Client: The target is the VirK protein: MPRLAPAALVATLFCTCALPAWASASLNTRAQVLAALKAGDDVSLSTDLSRCTPEQGTPPSQTRGGRHIDAYRITEDGTAAFSGSHFTVANDGKPIQQFMRYQLGADGSVRFTTYMYDLPGLQQRGPMLAYQCAINQGIRFHAD

The starting nanobody, numbered sequentially along its chain, is: EVQLVESGGGLVQAGGSLRLSCVASGISIKDNEIAWYRQPPGNERDWVATINKDKIYYADSVKGRFTVSRDNAKNTLYLQMNSLEPEDTATYYCWDMDWLIWGQGTLVTVSS

This is the structural model for those sequences.
């Protein structure tokens, strides 16, 4: 009565348990991004604004960055919207709040907008900046 | 005190030329990302041109007519405006992206 089933079951579970590995997977379409978010996966993005198109009234930028997506919503027109903020200190030593807003459209476009505000009164500091990006065109998404 | 001061604005006829200056004090602008913006009467500020180190960018509406230059010895940014049009009427501002500060502005009026 030697059963290979316990060893095979252990080997099967063994294969699934051998990789709690932190693996980053590229998300290359809106559907993949939304599926990962809806599944509760850890989704992050990286930004390279040199690969985006500045909107009218916005200068080109070489800025690179990245963030985790902590929360999202789907708006009435089907846009997946998510945002972040950065509380920091400007070079003049004054505290500022920067907001970043991402709008992922049905076509895989991503509108990136950013605002900076003085504290504590939230007076806008500098212009609003807006860039037309897309999945793998200035913004990349990853599931971890 | 850190500040940017624009000068050189005035009244000019269409087709004319004008050179704006932006003098920085309290900071060096040598390697900074500094831009010219303009605010037409009753409108929001629009980007005109940017210098970032040795790269210079222009808005499509001013390409070929406006030129940005920087004089590090004078800590001054220039905007040479040629072939001016009535649509170029605006208050012109310096913006330093590294320091997140505006100048006070200089008014340019282009008459037809």
């Amino acid at each position: 009565m030697p059963r290979l089933a316990p060893a095979a079951l252990v080997a099967t579970l063994f294969c699934t348990c051998a990789l709690p590995a932190w693996a980053s997977a590229s998300l290359n379409t809106r559907a993949q991004v939304l599926a990962a978010l809806k599944a509760g996966d850890d989704v992050s993005l990286s930004t390279d604004l040199s690969r985006c198109t500045p909107e009218q009234g916005t200068p080109p930028s070489q800025t690179r960055g990245g963030r985790h997506i902590d929360a999202y919503r789907i708006t009435e027109d089907g846009t997946a919207a998510f945002s972040g903020s950065h509380f920091t200190v400007a070079n003049d030593g004054k505290p500022i709040q920067q907001f970043m807003r991402y709008q992922l459209g049905a076509d895989g476009s991503v509108r990136f907008t950013t605002y900076m505000y003085d504290l504590p009164g939230l007076q806008q500091r500098g212009p609003m900046l807006a860039y037309q990006c897309a999945i793998n065109q200035g913004i990349r998404f990853h599931a971890d | 005190e850190v500040q940017l001061v624009e000068s050189g604005g005035g009244l000019v006829q269409a087709g004319g030329s004008l050179r704006l200056s932006c003098v920085a004090s309290g900071i060096s602008i040598k390697d900074n990302e500094i831009a010219w913006y303009r605010q037409p009467p009753g409108n929001e500020r629009d980007w005109v041109a940017t210098i970032n180190k040795d790269k210079i960018y222009y808005a499509d509406s001013v390409k070929g007519r406006f030129t940005v230059s920087r004089d590090n010895a004078k800590n001054t940014l220039y905007l040479q405006m040629n072939s001016l049009e009535p649509e170029d009427t605006a208050t012109y501002y310096c913006w330093d992206m590294d320091w997140l500060i505006w100048g006070q502005g200089t008014l340019v009026t282009v008459s037809s």

Consultant: All structures and binding changes here are computed predictions, and none is confirmed by measurement.

Client: The first trial makes Ile34Val in the nanobody's CDR1 and Asn52Leu in CDR2. Neither original residue has steady contact with the target. Is the pair expected to increase affinity?

Consultant: Yes, an increase is expected, and this becomes the parent, the design that further mutations build on. Neither new side chain makes steady contact either, so the contacts don't explain the gain.

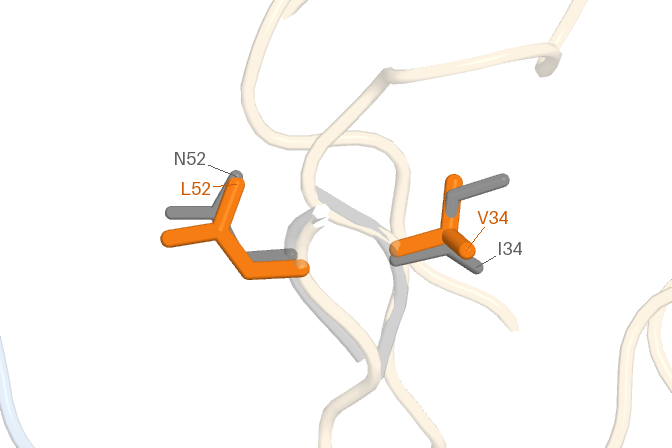
Ile34Val and Asn52Leu, with old side chains gray and new ones orange; target residues, blue in these close-ups, are too distant to appear here. Throughout, dashed lines are the polar contacts of just the one model drawn; a bond that most other predictions lack is treated as absent in the text.

Client: Next come Tyr57Trp in CDR2, with Asp98Tyr and Leu100Phe in CDR3. Tyr57 rests on target Pro60, and Asp98 has a backbone hydrogen bond to target Asn91. Leu100 lies against target Met116 and Arg125, with a backbone hydrogen bond to the latter. Do these mutations impair binding?

Consultant: Yes, predicted binding is severely impaired, so the parent stays. No reliable bound structure emerges. Enlarging three contact residues at once may crowd the interface, but none can be singled out.

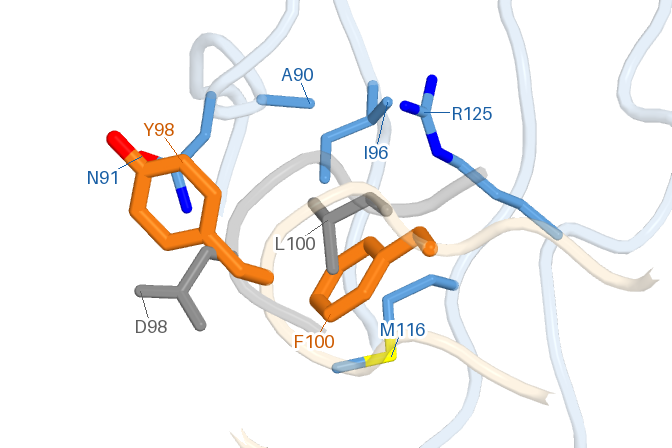
Leu100Phe and Asp98Tyr, with target Asn91, Ile96, Met116 and Arg125.

Client: Take those same contact residues as Tyr57Gln, Asp98Glu and Leu100Pro, and add Ile101Thr at a CDR3 position with no steady contact. Can this variant out-bind the parent?

Consultant: No, it is predicted to fall far short and is dropped. Its placement on the target is uncertain. Proline restricts the backbone and lacks an amide hydrogen, which could disturb the bond to target Arg125, while glutamine removes the ring lying on target Pro60.

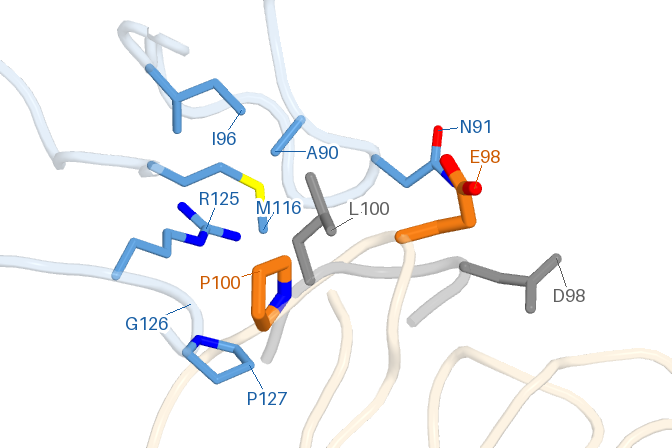
Leu100Pro and Asp98Glu laid onto the parent's pose, with target Asn91, Met116, Arg125 and Pro127.

Client: Met97, in CDR3, has no lasting contact with the target. Does Met97Glu sacrifice binding strength?

Consultant: No, predicted strength improves, and Glu97 joins the parent. It makes no steady contact either. A charged side chain may suit an exposed position, but the contacts offer no explanation.

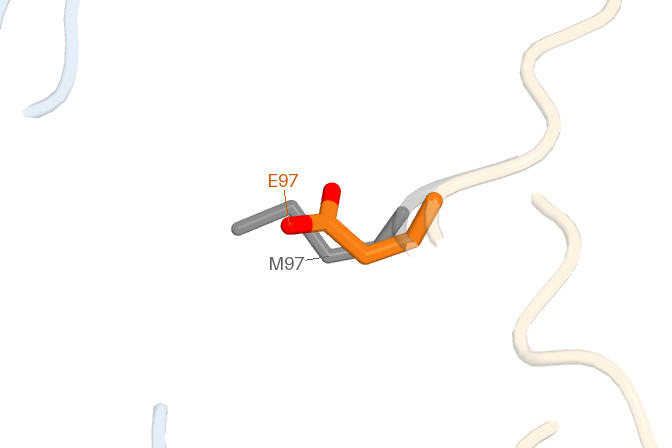
Met97Glu, with no target residue near enough to draw.

Client: Now Asp98Gly with Trp99Met. Asp98 has its backbone bond to target Asn91. Trp99, also in CDR3, lies against target Asn91 and Asp92 and has a backbone hydrogen bond to target Arg125. What is the consequence for binding?

Consultant: Greatly reduced binding is predicted, so neither is kept. Gly98 preserves the bond to Asn91, but Met99 touches only Asn91, losing Asp92 and Arg125. Those losses may contribute, and glycine may loosen the loop.

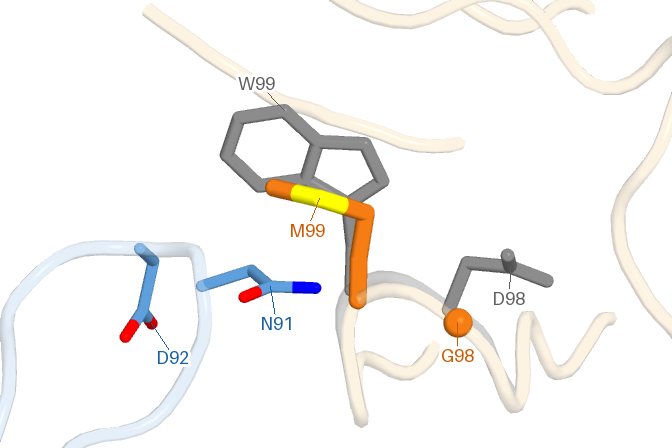
Trp99Met and Asp98Gly beside target Asn91 and Asp92.

Client: Consider Asn32Asp in CDR1, Lys53Asp in CDR2 and Glu97Phe. None of the outgoing residues steadily touches the target. Is affinity expected to increase?

Consultant: No, a decrease is expected, and the parent stands. Phe97 reaches target Pro59, while the aspartates make no steady contact. In the nanobody's framework, Trp47 loses a backbone-to-backbone hydrogen bond with target Gly57, and Trp102 loses its packing on target Gly126. The new contact may not make up for that shift.

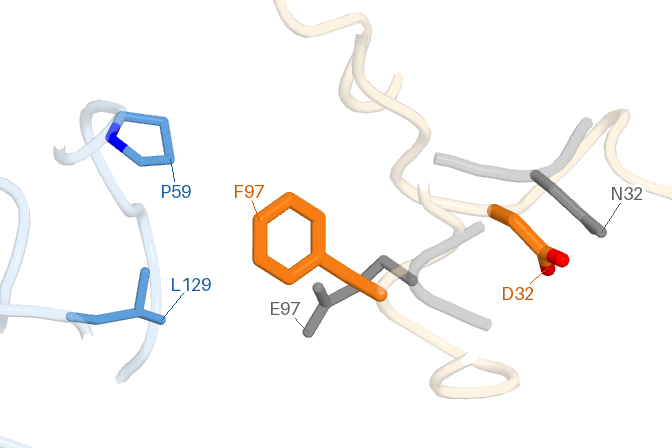
Glu97Phe and Asn32Asp, with target Pro59 and Leu129.

Client: Thr50, in CDR2, only grazes target Pro59, and Asp98 still bonds to target Asn91. Does Thr50Ile with Asp98Phe impair binding?

Consultant: Yes, binding is impaired in the prediction, and the pair is set aside. Ile50 packs against Pro59, and Phe98 keeps the backbone bond while also leaning on Asn91. Nanobody Leu52 reaches target Ser61 and Gln62. Nanobody Trp47 swaps its bond with target Gly57 for one to the backbone of target Thr58, and nanobody Trp102 leaves target Gly126. Added contacts evidently don't guarantee a better predicted fit.

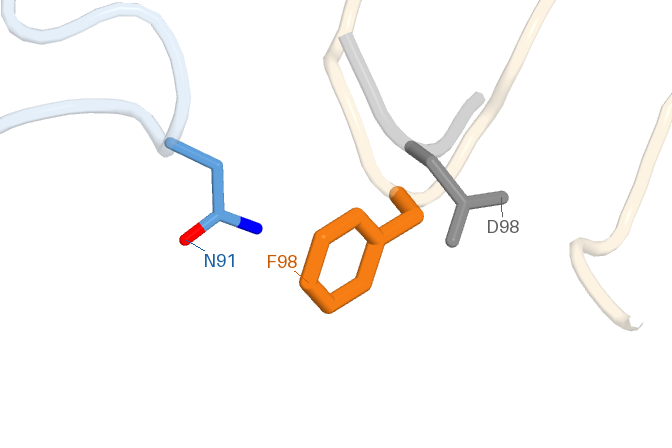
Asp98Phe beside target Asn91.

Client: Ser28, in CDR1, makes no steady contact. Can the Ser28Thr variant out-bind the parent?

Consultant: No, it roughly ties in the prediction, so Ser28 stays. Threonine doesn't engage the target either, and an extra methyl group away from the interface probably matters little.

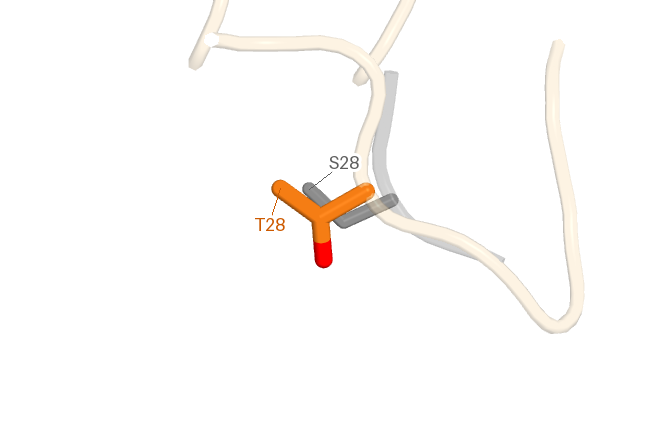
Ser28Thr, with no target residue within drawing range.

Client: This trial combines Glu33Gln in CDR1 with Lys53Asp and Glu97Phe. None of these positions holds a steady contact in the parent. Is binding strength sacrificed?

Consultant: No, modelled strength improves, and all three enter the parent. Phe97 packs against target Pro59 and Leu129, nonpolar partners that suit its ring. Gln33 brushes target Pro60, and Asp53 brushes target Gln62. Nanobody Thr50 settles on target Pro59 and nanobody Leu52 on target Ser61 and Gln62, although nanobody Trp47 loses its bond to target Gly57.

Lys53Asp and Glu97Phe fare worse when their partner is Asn32Asp, so context matters. Perhaps removing a negative charge in CDR1 suits this combination better than adding one.

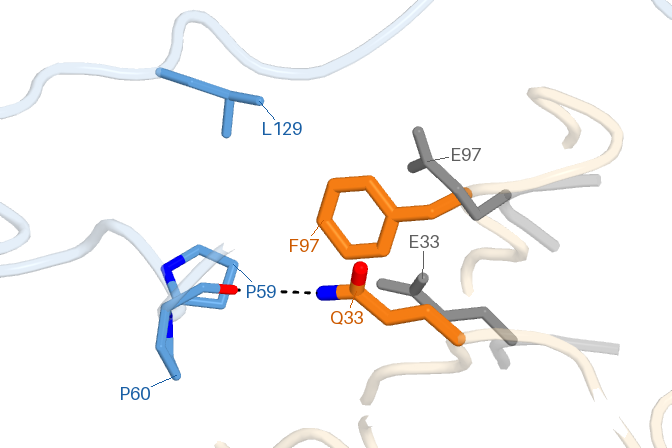
Glu97Phe and Glu33Gln, with target Pro59, Pro60 and Leu129.

Client: Next are Gln33Met, Thr50Leu, Trp95Tyr and Trp99Thr. On the target, Gln33 grazes Pro60, Thr50 meets Pro59, CDR3's Trp95 covers Gly126 and Pro127, and Trp99 meets Asn91 and Asp92. How would you summarise the effect?

Consultant: Sharply reduced predicted binding, with no dependable bound arrangement, so the parent is retained. Shrinking both tryptophans may remove too much packing surface, but the four mutations can't be separated.

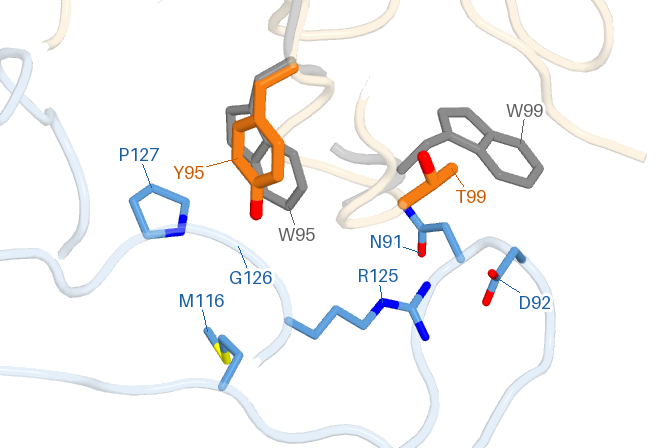
Trp95Tyr and Trp99Thr, with target Asn91, Asp92, Gly126 and Pro127.

Client: What about Asp31Asn and Asn32Asp in CDR1, Ile56Thr in CDR2, and Trp99Leu? Only Trp99 has steady contacts, with target Asn91 and Asp92. Is an increase in affinity expected?

Consultant: Yes, an increase is expected, and this is the new parent. Leu99 packs against Asn91 and forms a backbone-to-backbone hydrogen bond with it, while nanobody Asp98 gives up its own. Nanobody Ile101 now meets Asp92. The other three new residues make no steady contact. CDR3 may sit better around leucine, though no mutation earns the credit alone.

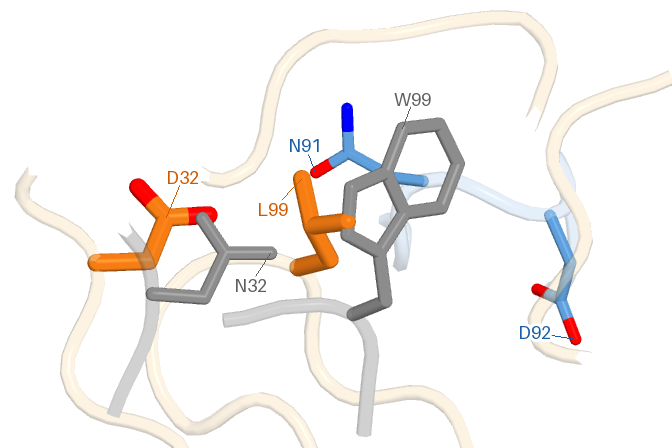
Trp99Leu and Asn32Asp, with target Asn91 and Asp92.

Client: Leu52 now lies along target Pro60, Ser61 and Gln62, and Tyr57 rests on Pro60. Does Leu52Arg with Tyr57Phe impair binding?

Consultant: Yes, heavily, according to the prediction, and both are discarded. Phe57 still meets Pro60. Arg52 touches Gln62 and hydrogen bonds to the Pro60 backbone, while nanobody Gln33 loses the bond it makes there in the parent. Nanobody Thr50 also leaves target Pro59. Arginine may displace a useful partner while packing less well than leucine, though the missing tyrosine hydroxyl could also matter.

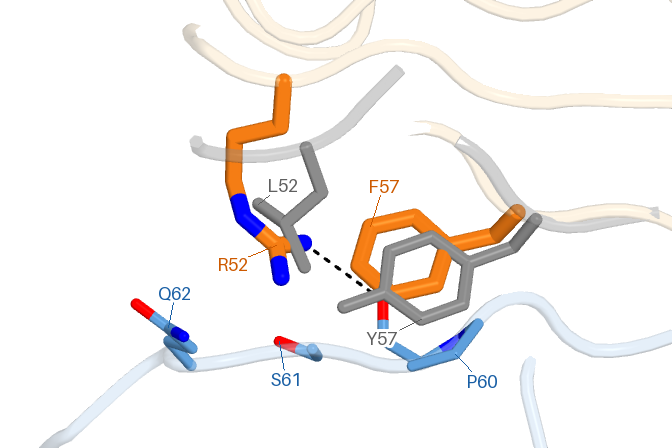
Leu52Arg and Tyr57Phe, with target Pro60, Ser61 and Gln62.

Client: Now Leu52Ile, Phe97Tyr and Leu99Phe. On the target, Leu52 covers Pro60 through Gln62, Phe97 touches Pro59 and Leu129, and Leu99 packs and bonds with Asn91. Can this variant out-bind the parent?

Consultant: No, it falls well short in the prediction and isn't adopted. No trustworthy complex emerges. Although the swaps look modest, they move a branch point, add a hydroxyl near nonpolar partners and enlarge a side chain. Any of these might spoil a close fit.

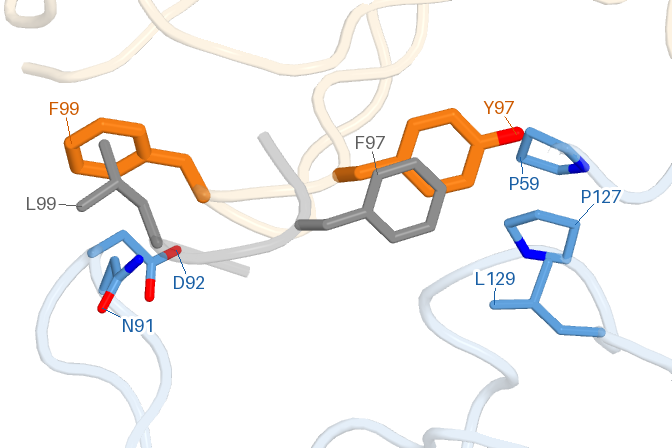
Leu99Phe and Phe97Tyr, with target Pro59, Asn91, Asp92 and Leu129.

Client: Change those three contact residues through Leu52Phe, Phe97Met and Leu99Trp, and add Asp53Lys, where the aspartate skims target Gln62. Does that sacrifice binding strength?

Consultant: Yes, much of the predicted strength is sacrificed, so the parent holds. The binding position is again unresolved. Three mutations restore starting residues, so the loss may reflect undoing earlier gains, the bulk of Phe52, or both.

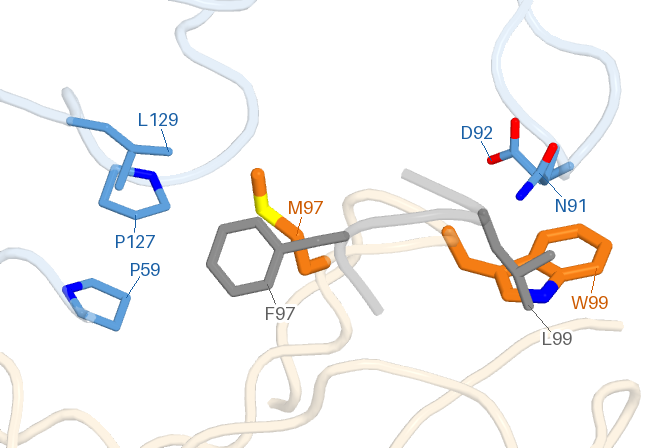
Leu99Trp and Phe97Met, with target Pro59, Asn91, Asp92 and Leu129.

Client: Leu100 touches target Met116 and has a backbone hydrogen bond to target Arg125. What does Leu100Trp do to binding?

Consultant: Predicted binding is essentially unaltered, and Leu100 remains. Trp100 keeps both interactions and adds target Thr88, Ala90 and Ile96. There seems to be room for a large ring, but filling it brings no clear benefit.

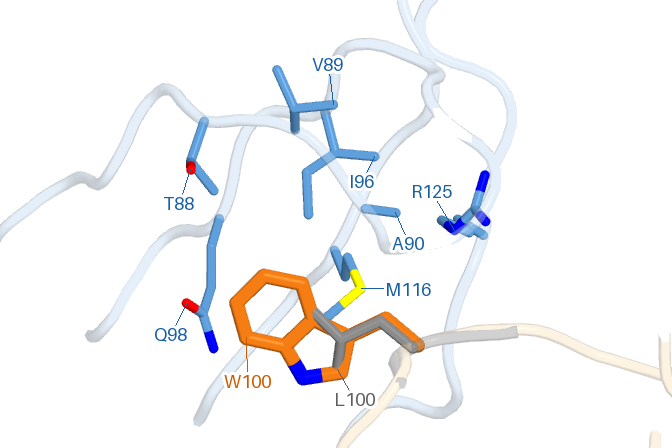
Leu100Trp among target Thr88, Ala90, Ile96, Met116 and Arg125.

Client: Tyr57 lies against target Pro60. Is Tyr57Asp expected to increase affinity?

Consultant: No, a large decrease is expected, and tyrosine stays. Asp57 has no steady contact. Nanobody Trp47 also loses target Pro59 and Pro60, and nanobody Gln33 trades its bond to Pro60 for packing on Pro59. Aromatic rings stack well on proline, and a short, charged side chain probably can't support this patch.

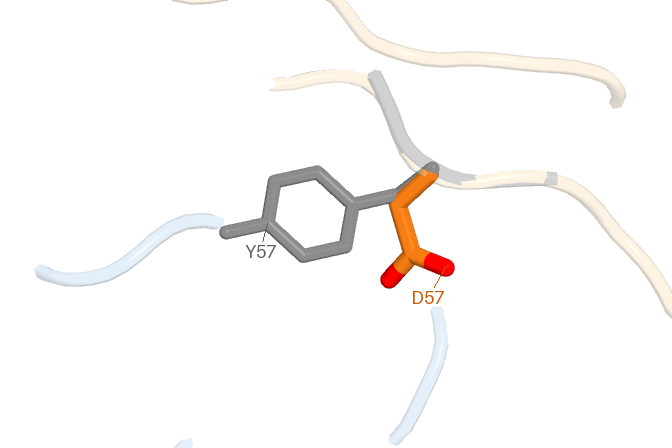
Tyr57Asp, with the parent laid onto the variant's pose and no target residue close enough to show.

Client: Which design is best overall?

Consultant: The current parent, which has a confidently modelled interface and is predicted to bind far better than the start. It carries Asp31Asn, Asn32Asp, Glu33Gln, Ile34Val, Asn52Leu, Lys53Asp, Ile56Thr, Met97Phe and Trp99Leu: EVQLVESGGGLVQAGGSLRLSCVASGISIKNDQVAWYRQPPGNERDWVATILDDKTYYADSVKGRFTVSRDNAKNTLYLQMNSLEPEDTATYYCWDFDLLIWGQGTLVTVSS

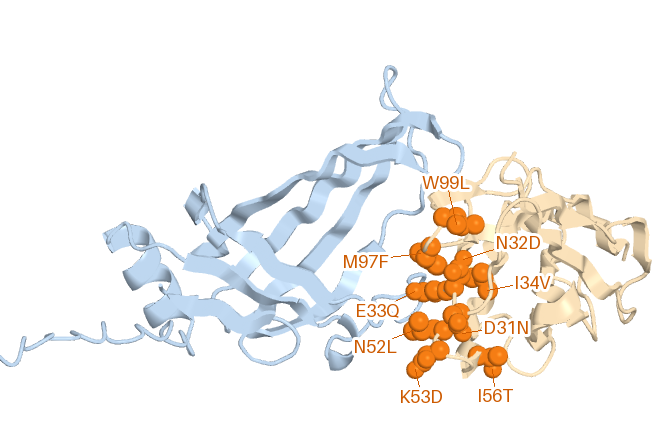
The final complex, with the target pale blue, the nanobody pale orange and side chains that differ from the start as orange spheres.

Client: What does this target want from a binder?

Consultant: The predictions favor aromatic and nonpolar packing on the target's proline-containing loops, supported by hydrogen bonds to backbone atoms. Along target Gly57 to Gln62, that means nanobody Trp47, Tyr57, Leu52 and a small Thr50, with Gln33 bonding to the Pro60 backbone. Nanobody Phe97 bridges target Pro59 and Leu129, while nanobody Tyr37, Trp95 and Trp102 gather around target Pro127.

In CDR3, they favor Leu99 against target Asn91, Ile101 against target Asp92, and leucine or tryptophan at 100, meeting target Met116 and bonding to target Arg125.

They argue most directly against replacing nanobody Tyr57 with aspartate. Replacing Leu52 or Asp98 also fares poorly, though only ever tried alongside other mutations. Avoid adding bulk merely to gain contacts, and judge each mutation with its neighbours, since the same one can appear in both a predicted gain and a predicted loss.